A protein surface that mixes tryptophans and aliphatic side chains with histidines and charged groups poses two problems at once. A binder must shield the nonpolar parts from water, and it must do so without leaving a buried polar group short of a partner. The target here, a nitrile hydratase beta subunit domain-containing protein from Delftia, offered such a surface to an antibody Fv. No experimental measurements were used, so all structures and binding effects were computational predictions.

Target sequence: MPAMPIDPTHPKHTVHQRVVAGFAGHWKAHGDKYPQRFRLPPEELYHLDHVMHKGEHPGTMWGVPLDADPNTRGEMIAIDGTVVSIAPADPAPAA

Starting Fv: VH: EVQLLESGGGVVQPGGSLRLSCAASGFSLYYSMLNWVRQAPGRGLEWVSAIFGVADKMYYADSVKGRFTISRDNSKNTLYLQMNSLRAEDTAVYYCAKHTYEYRDGKRIVKLDYWGQGTLVTVSS VL: DIVMTQSPLSLPVTPGEPASISCRSSQSLIDISGQNKLDWYLQKPGQSPQLLIYLASNRLSGVPDRFSGSGSGTDFTLKISRVEAEDVGVYYCMQSLETKLTFGQGTRLEIK

Predicted starting complex, target first:
Amino acid sequence: MPAMPIDPTHPKHTVHQRVVAGFAGHWKAHGDKYPQRFRLPPEELYHLDHVMHKGEHPGTMWGVPLDADPNTRGEMIAIDGTVVSIAPADPAPAA
Amino acid sequence: EVQLLESGGGVVQPGGSLRLSCAASGFSLYYSMLNWVRQAPGRGLEWVSAIFGVADKMYYADSVKGRFTISRDNSKNTLYLQMNSLRAEDTAVYYCAKHTYEYRDGKRIVKLDYWGQGTLVTVSS
Amino acid sequence: DIVMTQSPLSLPVTPGEPASISCRSSQSLIDISGQNKLDWYLQKPGQSPQLLIYLASNRLSGVPDRFSGSGSGTDFTLKISRVEAEDVGVYYCMQSLETKLTFGQGTRLEIK
């Protein structure tokens, strides 16, 4: 059976998990190759930089740039230029 | 700071087994690609195996495939190499080594720049 | 497998004189982004390998500027403009185009 794609919008995914899921989907779809870049809301990028691993260059992950973009909810630009959403699920109604 | 410390080497008879450890500090092993590279006495370097834990990917040189198993324990931040059916040609110092990454001038850059001190495995009768 | 061939295998050098080490690959090391996936290492006596040059020509931070790398495709050169005593050891080229890394045989640089 083909491997199921990773769903970057699954509930409980942090921005870190959504970016990792983007990489995993890209590796599967593109022979273990790396995407061109990610575009994230500025607040999410700030948060992600706080949780990134030591030894990673700031504003990148595994050598792939993470760009701030106030007009997106989260996108990955694939190696072929295809735009893939990694936006979070819509928020639940306030309690 | 990034540090890698190998252990578990020793003397073992042909056909025997040994498990090497590489204790990692200063980074998350799960989110890193780690390699085992070996060097027989007086000889050059030979890549053995790699693991990229987050990707659930393990890689092996043809010379060790089916005999060696690379694995990790995330709670101990430790990489392992289980070596079975050992042969004289497996005698070597075994290093673990870590990639680092950056993005510069529009290009993704990958370096293999952190190495442990190595641990000696001797396979002899 | 990508075969890496170094020459010479032994290189005696008088201190203060230049040294040159050749590395040839069995296939082009240029990746899809146009980078040469060729690195140079020094292993000093009793030590682990240390990275000197990455992507054919880039010095790692802290490596003296007397070390330089050049070449493209299948033919690469490491040069030391003036050899010093601390440069003694074995030099390896390595390809990283594939996940299966392969190394040259090593060039032993000695003072003499």

The prefixes H: and L: mark the antibody's heavy and light chains, and unprefixed residues belong to the target. Numbering runs sequentially along each chain and follows no antibody scheme. Each variant was built from the best design so far, called the parent, and compared with it.

The first variant was H:A55V+H:M58I, both in CDR-H2. H:Ala55 lay against Trp27 on a target helix, while H:Met58 had no steady contact with the target. For predicted binding, the pair was a probable wash. Valine kept the Trp27 contact and isoleucine gained none, suggesting that a small branched side chain fitted at H:55 without adding much. The starting design remained the parent.

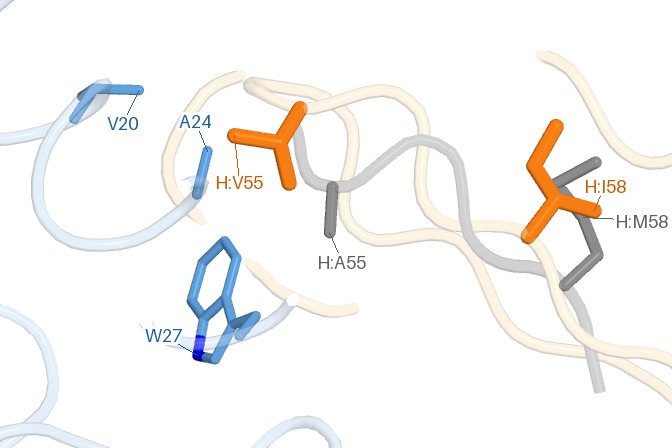
H:A55V+H:M58I near Val20, Ala24 and Trp27, with old side chains in gray, new ones in orange and target residues in blue. In every panel, a dashed line is a polar contact in that particular model; a bond that most other predictions lack is treated as absent in the text.

In H:Y31R+H:Y103N, two tyrosines were replaced. H:Tyr31 in CDR-H1 touched His16 and His53 and made a backbone hydrogen bond to Trp62, and H:Tyr103 in CDR-H3 rested on Pro65. Against the parent, the variant likely lost on binding by a wide margin. The complex could not be placed reliably. Aromatic faces suit histidine and proline rings, so losing both was a plausible cause.

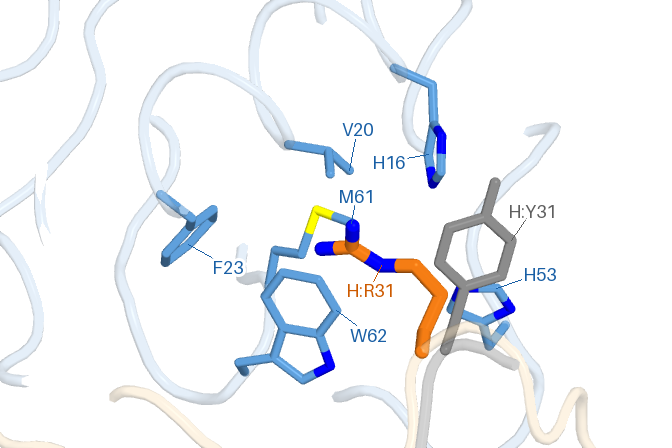
H:Y31R laid onto the parent's pose, near His16, His53 and Trp62.

H:V110I+L:S96G altered CDR-H3 and CDR-L3 residues that had no lasting hold on the target. When it was modeled, the complex was destabilized. Neither new residue reached the target, so the contacts did not explain the loss.

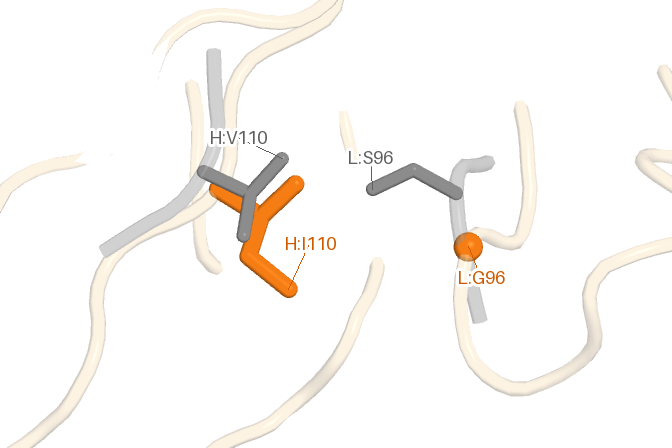
H:V110I+L:S96G, with no target residue close enough to draw.

H:Y103W+H:R108W put two indoles into CDR-H3. H:Tyr103 covered Pro65, while H:Arg108 lay along Tyr34 and Gly63 and hydrogen-bonded to Tyr34 and the Trp62 backbone. The prediction was a severe impairment of binding, with no trustworthy pose. The indoles may have crowded the site, and tryptophan could hardly have copied arginine's reach and multiple hydrogen-bond donors.

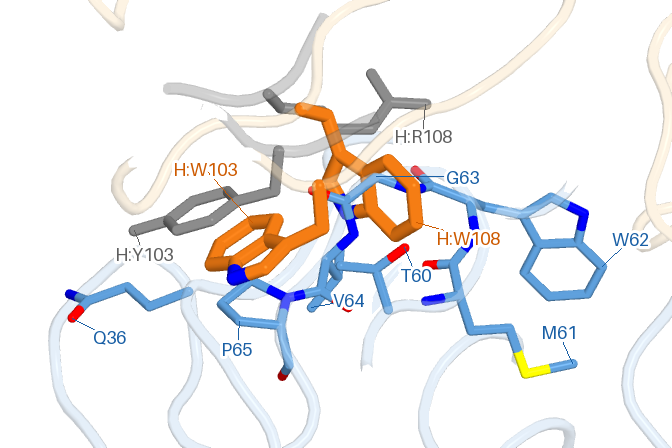
H:Y103W+H:R108W laid onto the parent's pose, near Trp62, Gly63 and Pro65.

H:Y31E+H:F52W changed the tyrosine beside His16 and His53 along with H:Phe52, which bridged Trp27 and Trp62 from CDR-H2. This variant likely lost to the parent on binding. The pose shifted, and H:Tyr59 gained contact and a hydrogen bond with Asp32. H:Trp52 still met both tryptophans. H:Glu31 kept the backbone bond but gave up the histidine contacts and sat near Glu56, where like charges probably repelled.

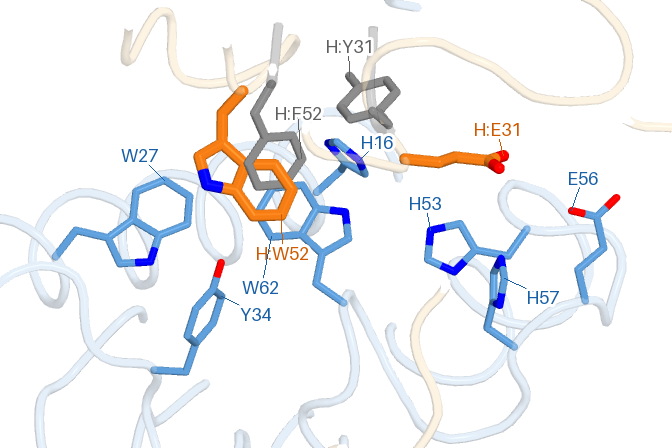
H:Y31E+H:F52W among His16, Trp27, His53, Glu56 and Trp62.

H:Y31F+H:Y59H removed the hydroxyl from that same CDR-H1 tyrosine and replaced H:Tyr59, which only grazed Asp32. The modeled complex was essentially unaffected. H:Phe31 kept His16 and the backbone bond, exchanging His53 for Met52 and Met61. H:His59 stayed marginal, and H:Lys57 picked up Trp27. At this stage the ring at H:31 seemed to matter more than its hydroxyl.

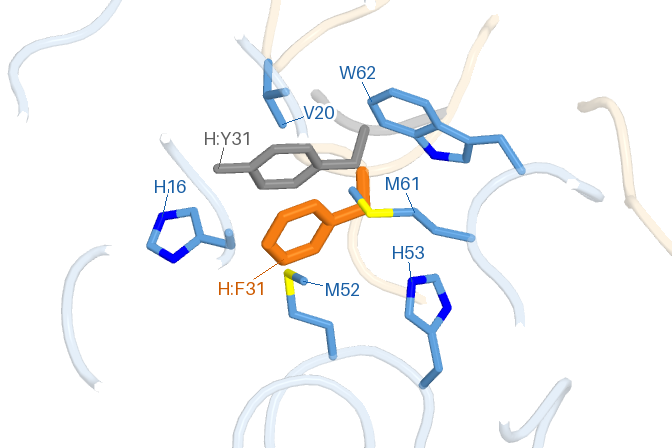
H:Y31F beside His16, Met52, His53, Met61 and Trp62.

H:S28D+H:F52M replaced a CDR-H1 serine touching His53 and the phenylalanine spanning Trp27 and Trp62. It was a probable impairment of predicted binding. H:Asp28 lay against Lys54 without forming a salt bridge, and H:Met52 reached only Trp27. Either the lost Trp62 contact or the new charge could have been responsible.

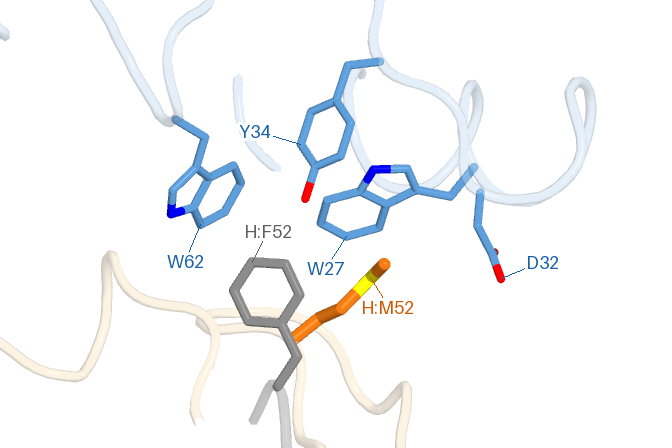
H:F52M near Trp27, Asp32, Tyr34 and Trp62.

H:H99Y+L:L60E involved residues of CDR-H3 and CDR-L2, neither in steady contact with the target. Predicted binding fell far behind the parent's, and no dependable pose emerged. The contacts offered no explanation, although a larger ring at the base of CDR-H3 might have disturbed that loop.

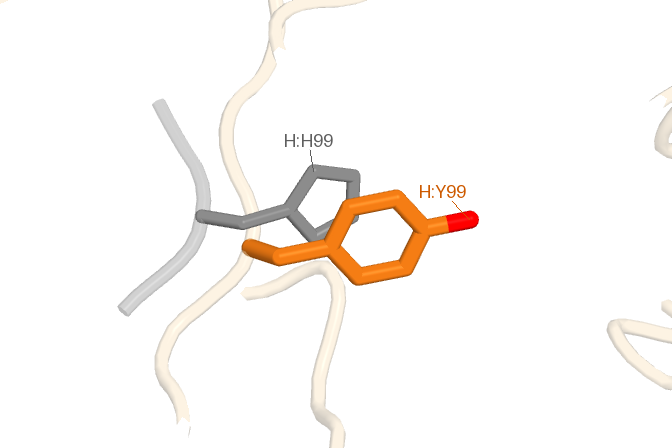
H:H99Y, with no target residue within drawing range.

H:F52M+H:Y101F changed two neighbors of Trp62, the bridging phenylalanine of CDR-H2 and a tyrosine of CDR-H3. When it was modeled, the complex was stabilized, and this variant became the parent. H:Met52 now touched Trp27, Tyr34 and Trp62, H:Phe101 stayed on Trp62, and H:Lys57 gained Trp27. A flexible thioether can mold itself to aromatic rings, and dropping a hydroxyl can make burial cheaper. Since the same methionine had appeared in a losing pair, its value probably depended on its surroundings.

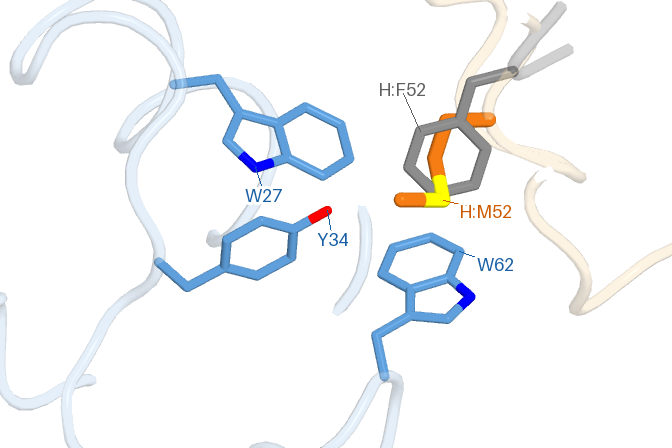
H:F52M among Trp27, Tyr34 and Trp62.

In H:V54F+H:E102R, the CDR-H2 valine nestled among His16, Val20 and Trp62, while the CDR-H3 glutamate just brushed Gly63. The predicted effect on binding was a probable impairment. H:Phe54 kept His16 and Val20 but traded Trp62 for Gln17, and H:Arg102 only skimmed His57 and Gly63. The ring may have been too large for the valine's niche, though the charge reversal could also have hurt.

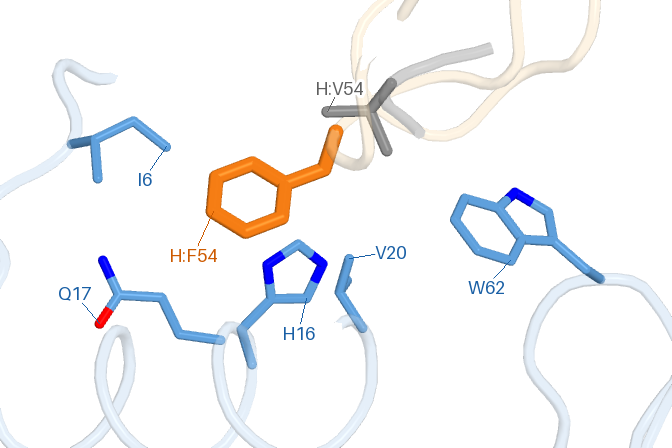
H:V54F near His16, Gln17, Val20 and Trp62.

H:L29F+H:M58I replaced residues in CDR-H1 and CDR-H2 that made no steady target contact. Against the parent it likely won on binding, and both replacements were carried forward. Neither new side chain engaged the target, so any benefit was presumably indirect. H:M58I had earlier been part of a tie, which pointed tentatively to H:Phe29 supporting its loop.

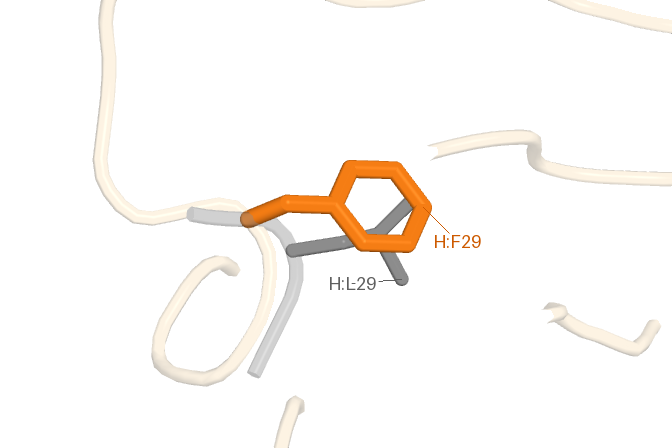
H:L29F, with no target residue near enough to show.

H:A55V+L:I32D combined the alanine on Trp27 with a CDR-L1 isoleucine that touched Ile79. The modeled complex was stabilized, making this the new parent. H:Val55 stayed on Trp27, while L:Asp32 kept Ile79 and formed a salt bridge with Lys33. H:Tyr31 also exchanged Met61 for Met52. The new charge pair was the likelier source of the gain, given valine's earlier tie, but neither replacement was tested alone.

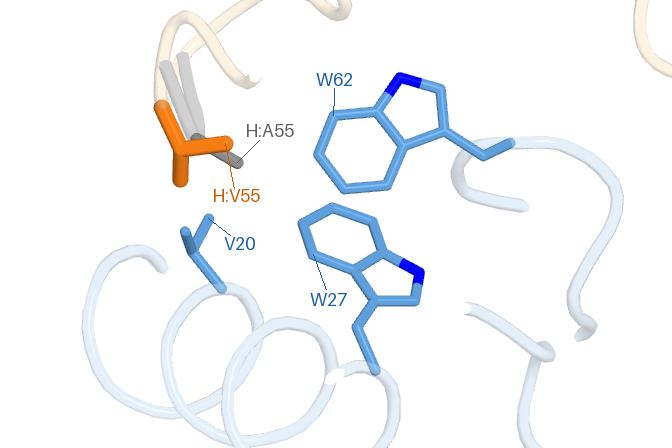
H:A55V near Val20, Trp27 and Trp62.

H:Y30P+H:Y103R replaced a CDR-H1 tyrosine with no steady target contact and the tyrosine on Pro65, which in this parent also hydrogen-bonded to Arg37. The result was a large predicted impairment, and the pose became uncertain. Arginine would have brought positive charge toward Arg37, and proline may have bent the backbone next to H:Tyr31.

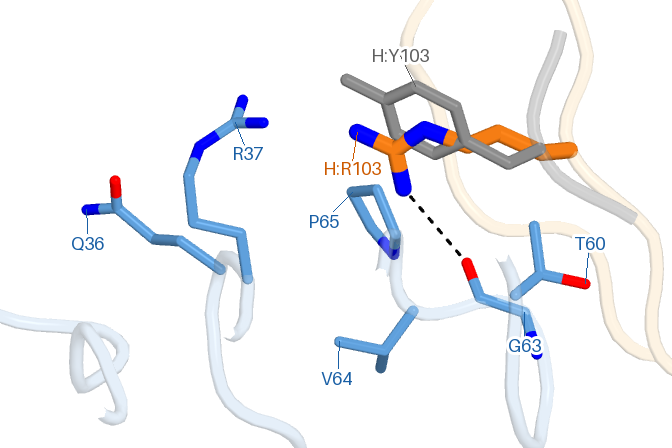
H:Y103R near Arg37, Thr60 and Pro65.

H:V55M+H:K57I changed two CDR-H2 residues lying against Trp27, of which the lysine also formed a salt bridge with Asp32. This variant likely lost heavily on binding. H:Met55 moved to Val20 and Ala24, H:Ile57 kept Trp27 but could not pair with Asp32, and H:Val54 lost Trp62. Gains elsewhere, including a hydrogen bond from H:Arg108 to Tyr34, apparently could not offset the broken charge pair and rearranged packing.

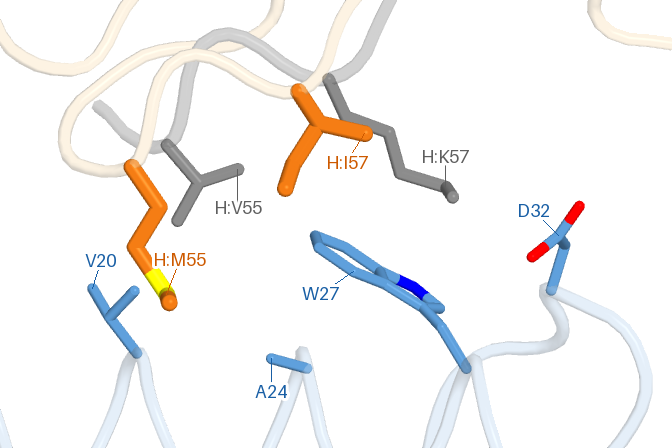
H:V55M+H:K57I beside Val20, Ala24, Trp27 and Asp32.

H:Y59S+H:F101Y shortened a CDR-H2 tyrosine that now rested against Asp32 and restored the hydroxyl to the ring on Trp62. In the model, the complex was destabilized. H:Tyr101 kept Trp62 and added a backbone hydrogen bond to His57, but H:Ser59 fell out of contact and H:Met52 lost Tyr34. The lost packing seemed to outweigh the new bond.

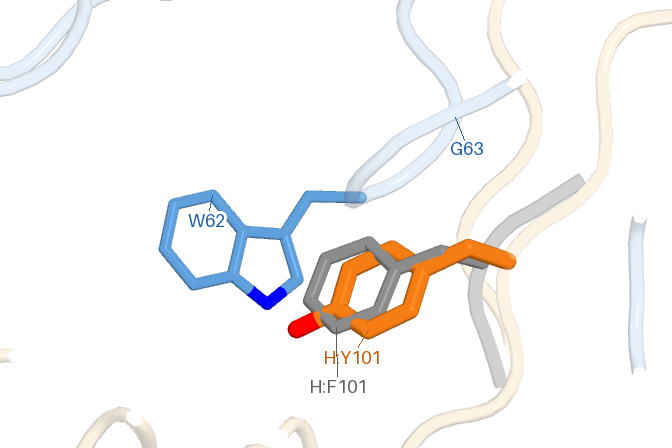
H:F101Y beside Trp62 and Gly63.

H:M52F+H:D105Y reverted the methionine among Trp27, Tyr34 and Trp62 and replaced a CDR-H3 aspartate that did not engage the target. It was a probable impairment of predicted binding. Phenylalanine touched the same residues and H:Tyr105 touched none, leaving the contacts uninformative. Methionine may have fitted more closely in this setting, or the aspartate may have helped shape its loop.

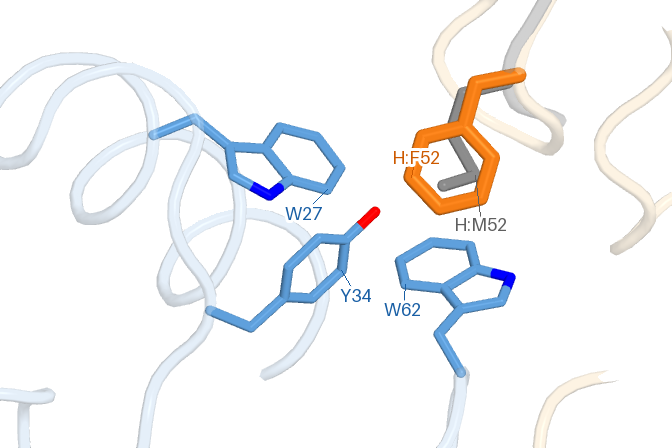
H:M52F among Trp27, Tyr34 and Trp62.

H:V54I+H:E102Y enlarged the valine on Val20 and Trp62 and the glutamate at the fringe of Gly63. Against the parent, it likely lost on binding. H:Ile54 added His16 and H:Tyr102 remained peripheral, while H:Tyr31 lost Met52. Extra bulk at H:54 may again have fitted poorly, but both enlargements had come with a replacement of H:Glu102, so the causes could not be separated.

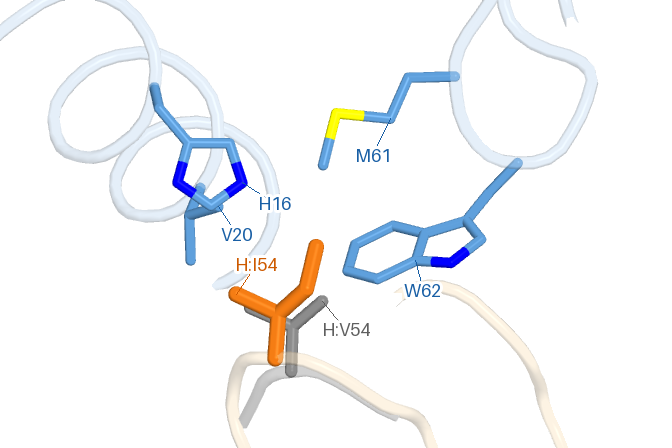
H:V54I near His16, Val20, Met61 and Trp62.

H:Y31F+H:Y103L replaced tyrosines that, in this parent, hydrogen-bonded to His16 and Arg37 while covering His16, Met52 and Pro65. When it was modeled, the complex was destabilized. H:Phe31 spread onto His53 and Met61, and H:Leu103 touched Thr60 and Pro65, but both side-chain hydrogen bonds vanished. Despite some gains elsewhere, H:Val54 lost Trp62, H:Val55 lost Trp27 and L:Asp32 lost Ile79. Phenylalanine at H:31 had been tolerated before, making H:Y103L the stronger suspect.

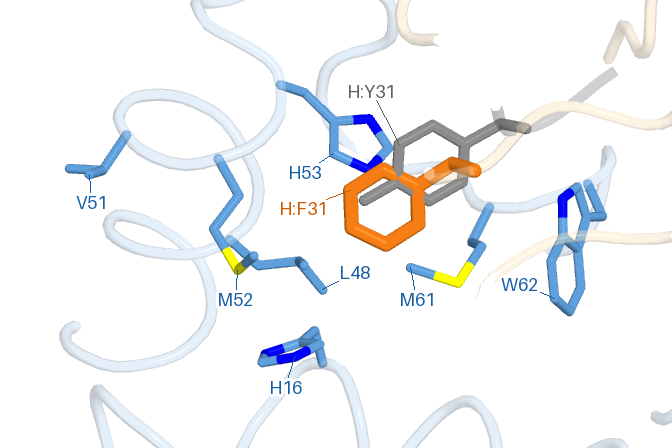
H:Y31F near His16, Met52, His53, Met61 and Trp62.

The best design overall therefore carried H:L29F+H:F52M+H:A55V+H:M58I+H:Y101F+L:I32D. It was predicted to bind far better than the starting Fv, and its interface was modeled with confidence.

Final Fv: VH: EVQLLESGGGVVQPGGSLRLSCAASGFSFYYSMLNWVRQAPGRGLEWVSAIMGVVDKIYYADSVKGRFTISRDNSKNTLYLQMNSLRAEDTAVYYCAKHTFEYRDGKRIVKLDYWGQGTLVTVSS VL: DIVMTQSPLSLPVTPGEPASISCRSSQSLIDDSGQNKLDWYLQKPGQSPQLLIYLASNRLSGVPDRFSGSGSGTDFTLKISRVEAEDVGVYYCMQSLETKLTFGQGTRLEIK

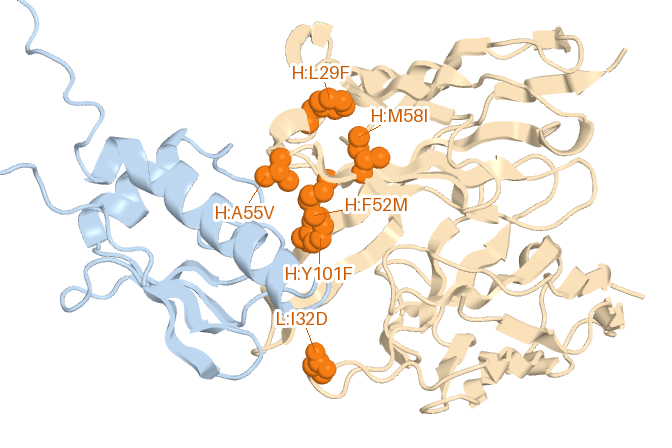
The whole final complex, with the target in pale blue, the binder in pale orange and side chains that differ from the start as orange spheres.

Taken together, the predictions favored a close nonpolar fit around Trp62 and Trp27. This came from methionine at H:52 together with phenylalanine at H:101, and from compact valines at H:54 and H:55. They favored an aromatic ring at H:31 against His16 and Met52, with its backbone bond to Trp62, and tyrosine at H:103 to cover Pro65 and hydrogen-bond to Arg37. Around this core, the preferred design had H:Arg108 bonded to the Trp62 backbone, H:Tyr59 against Asp32, and complementary charges, with H:Lys57 meeting Asp32 and L:Asp32 meeting Lys33.

The predictions disfavored variants with a charge at H:31, any tested substitute for H:Tyr103, side chains larger than valine at H:54 or H:55, or loss of H:Lys57 or H:Arg108. Residues outside the interface also needed care, since replacing them accompanied both gains and losses. Because every variant contained two replacements, these preferences remained inferences about the individual positions.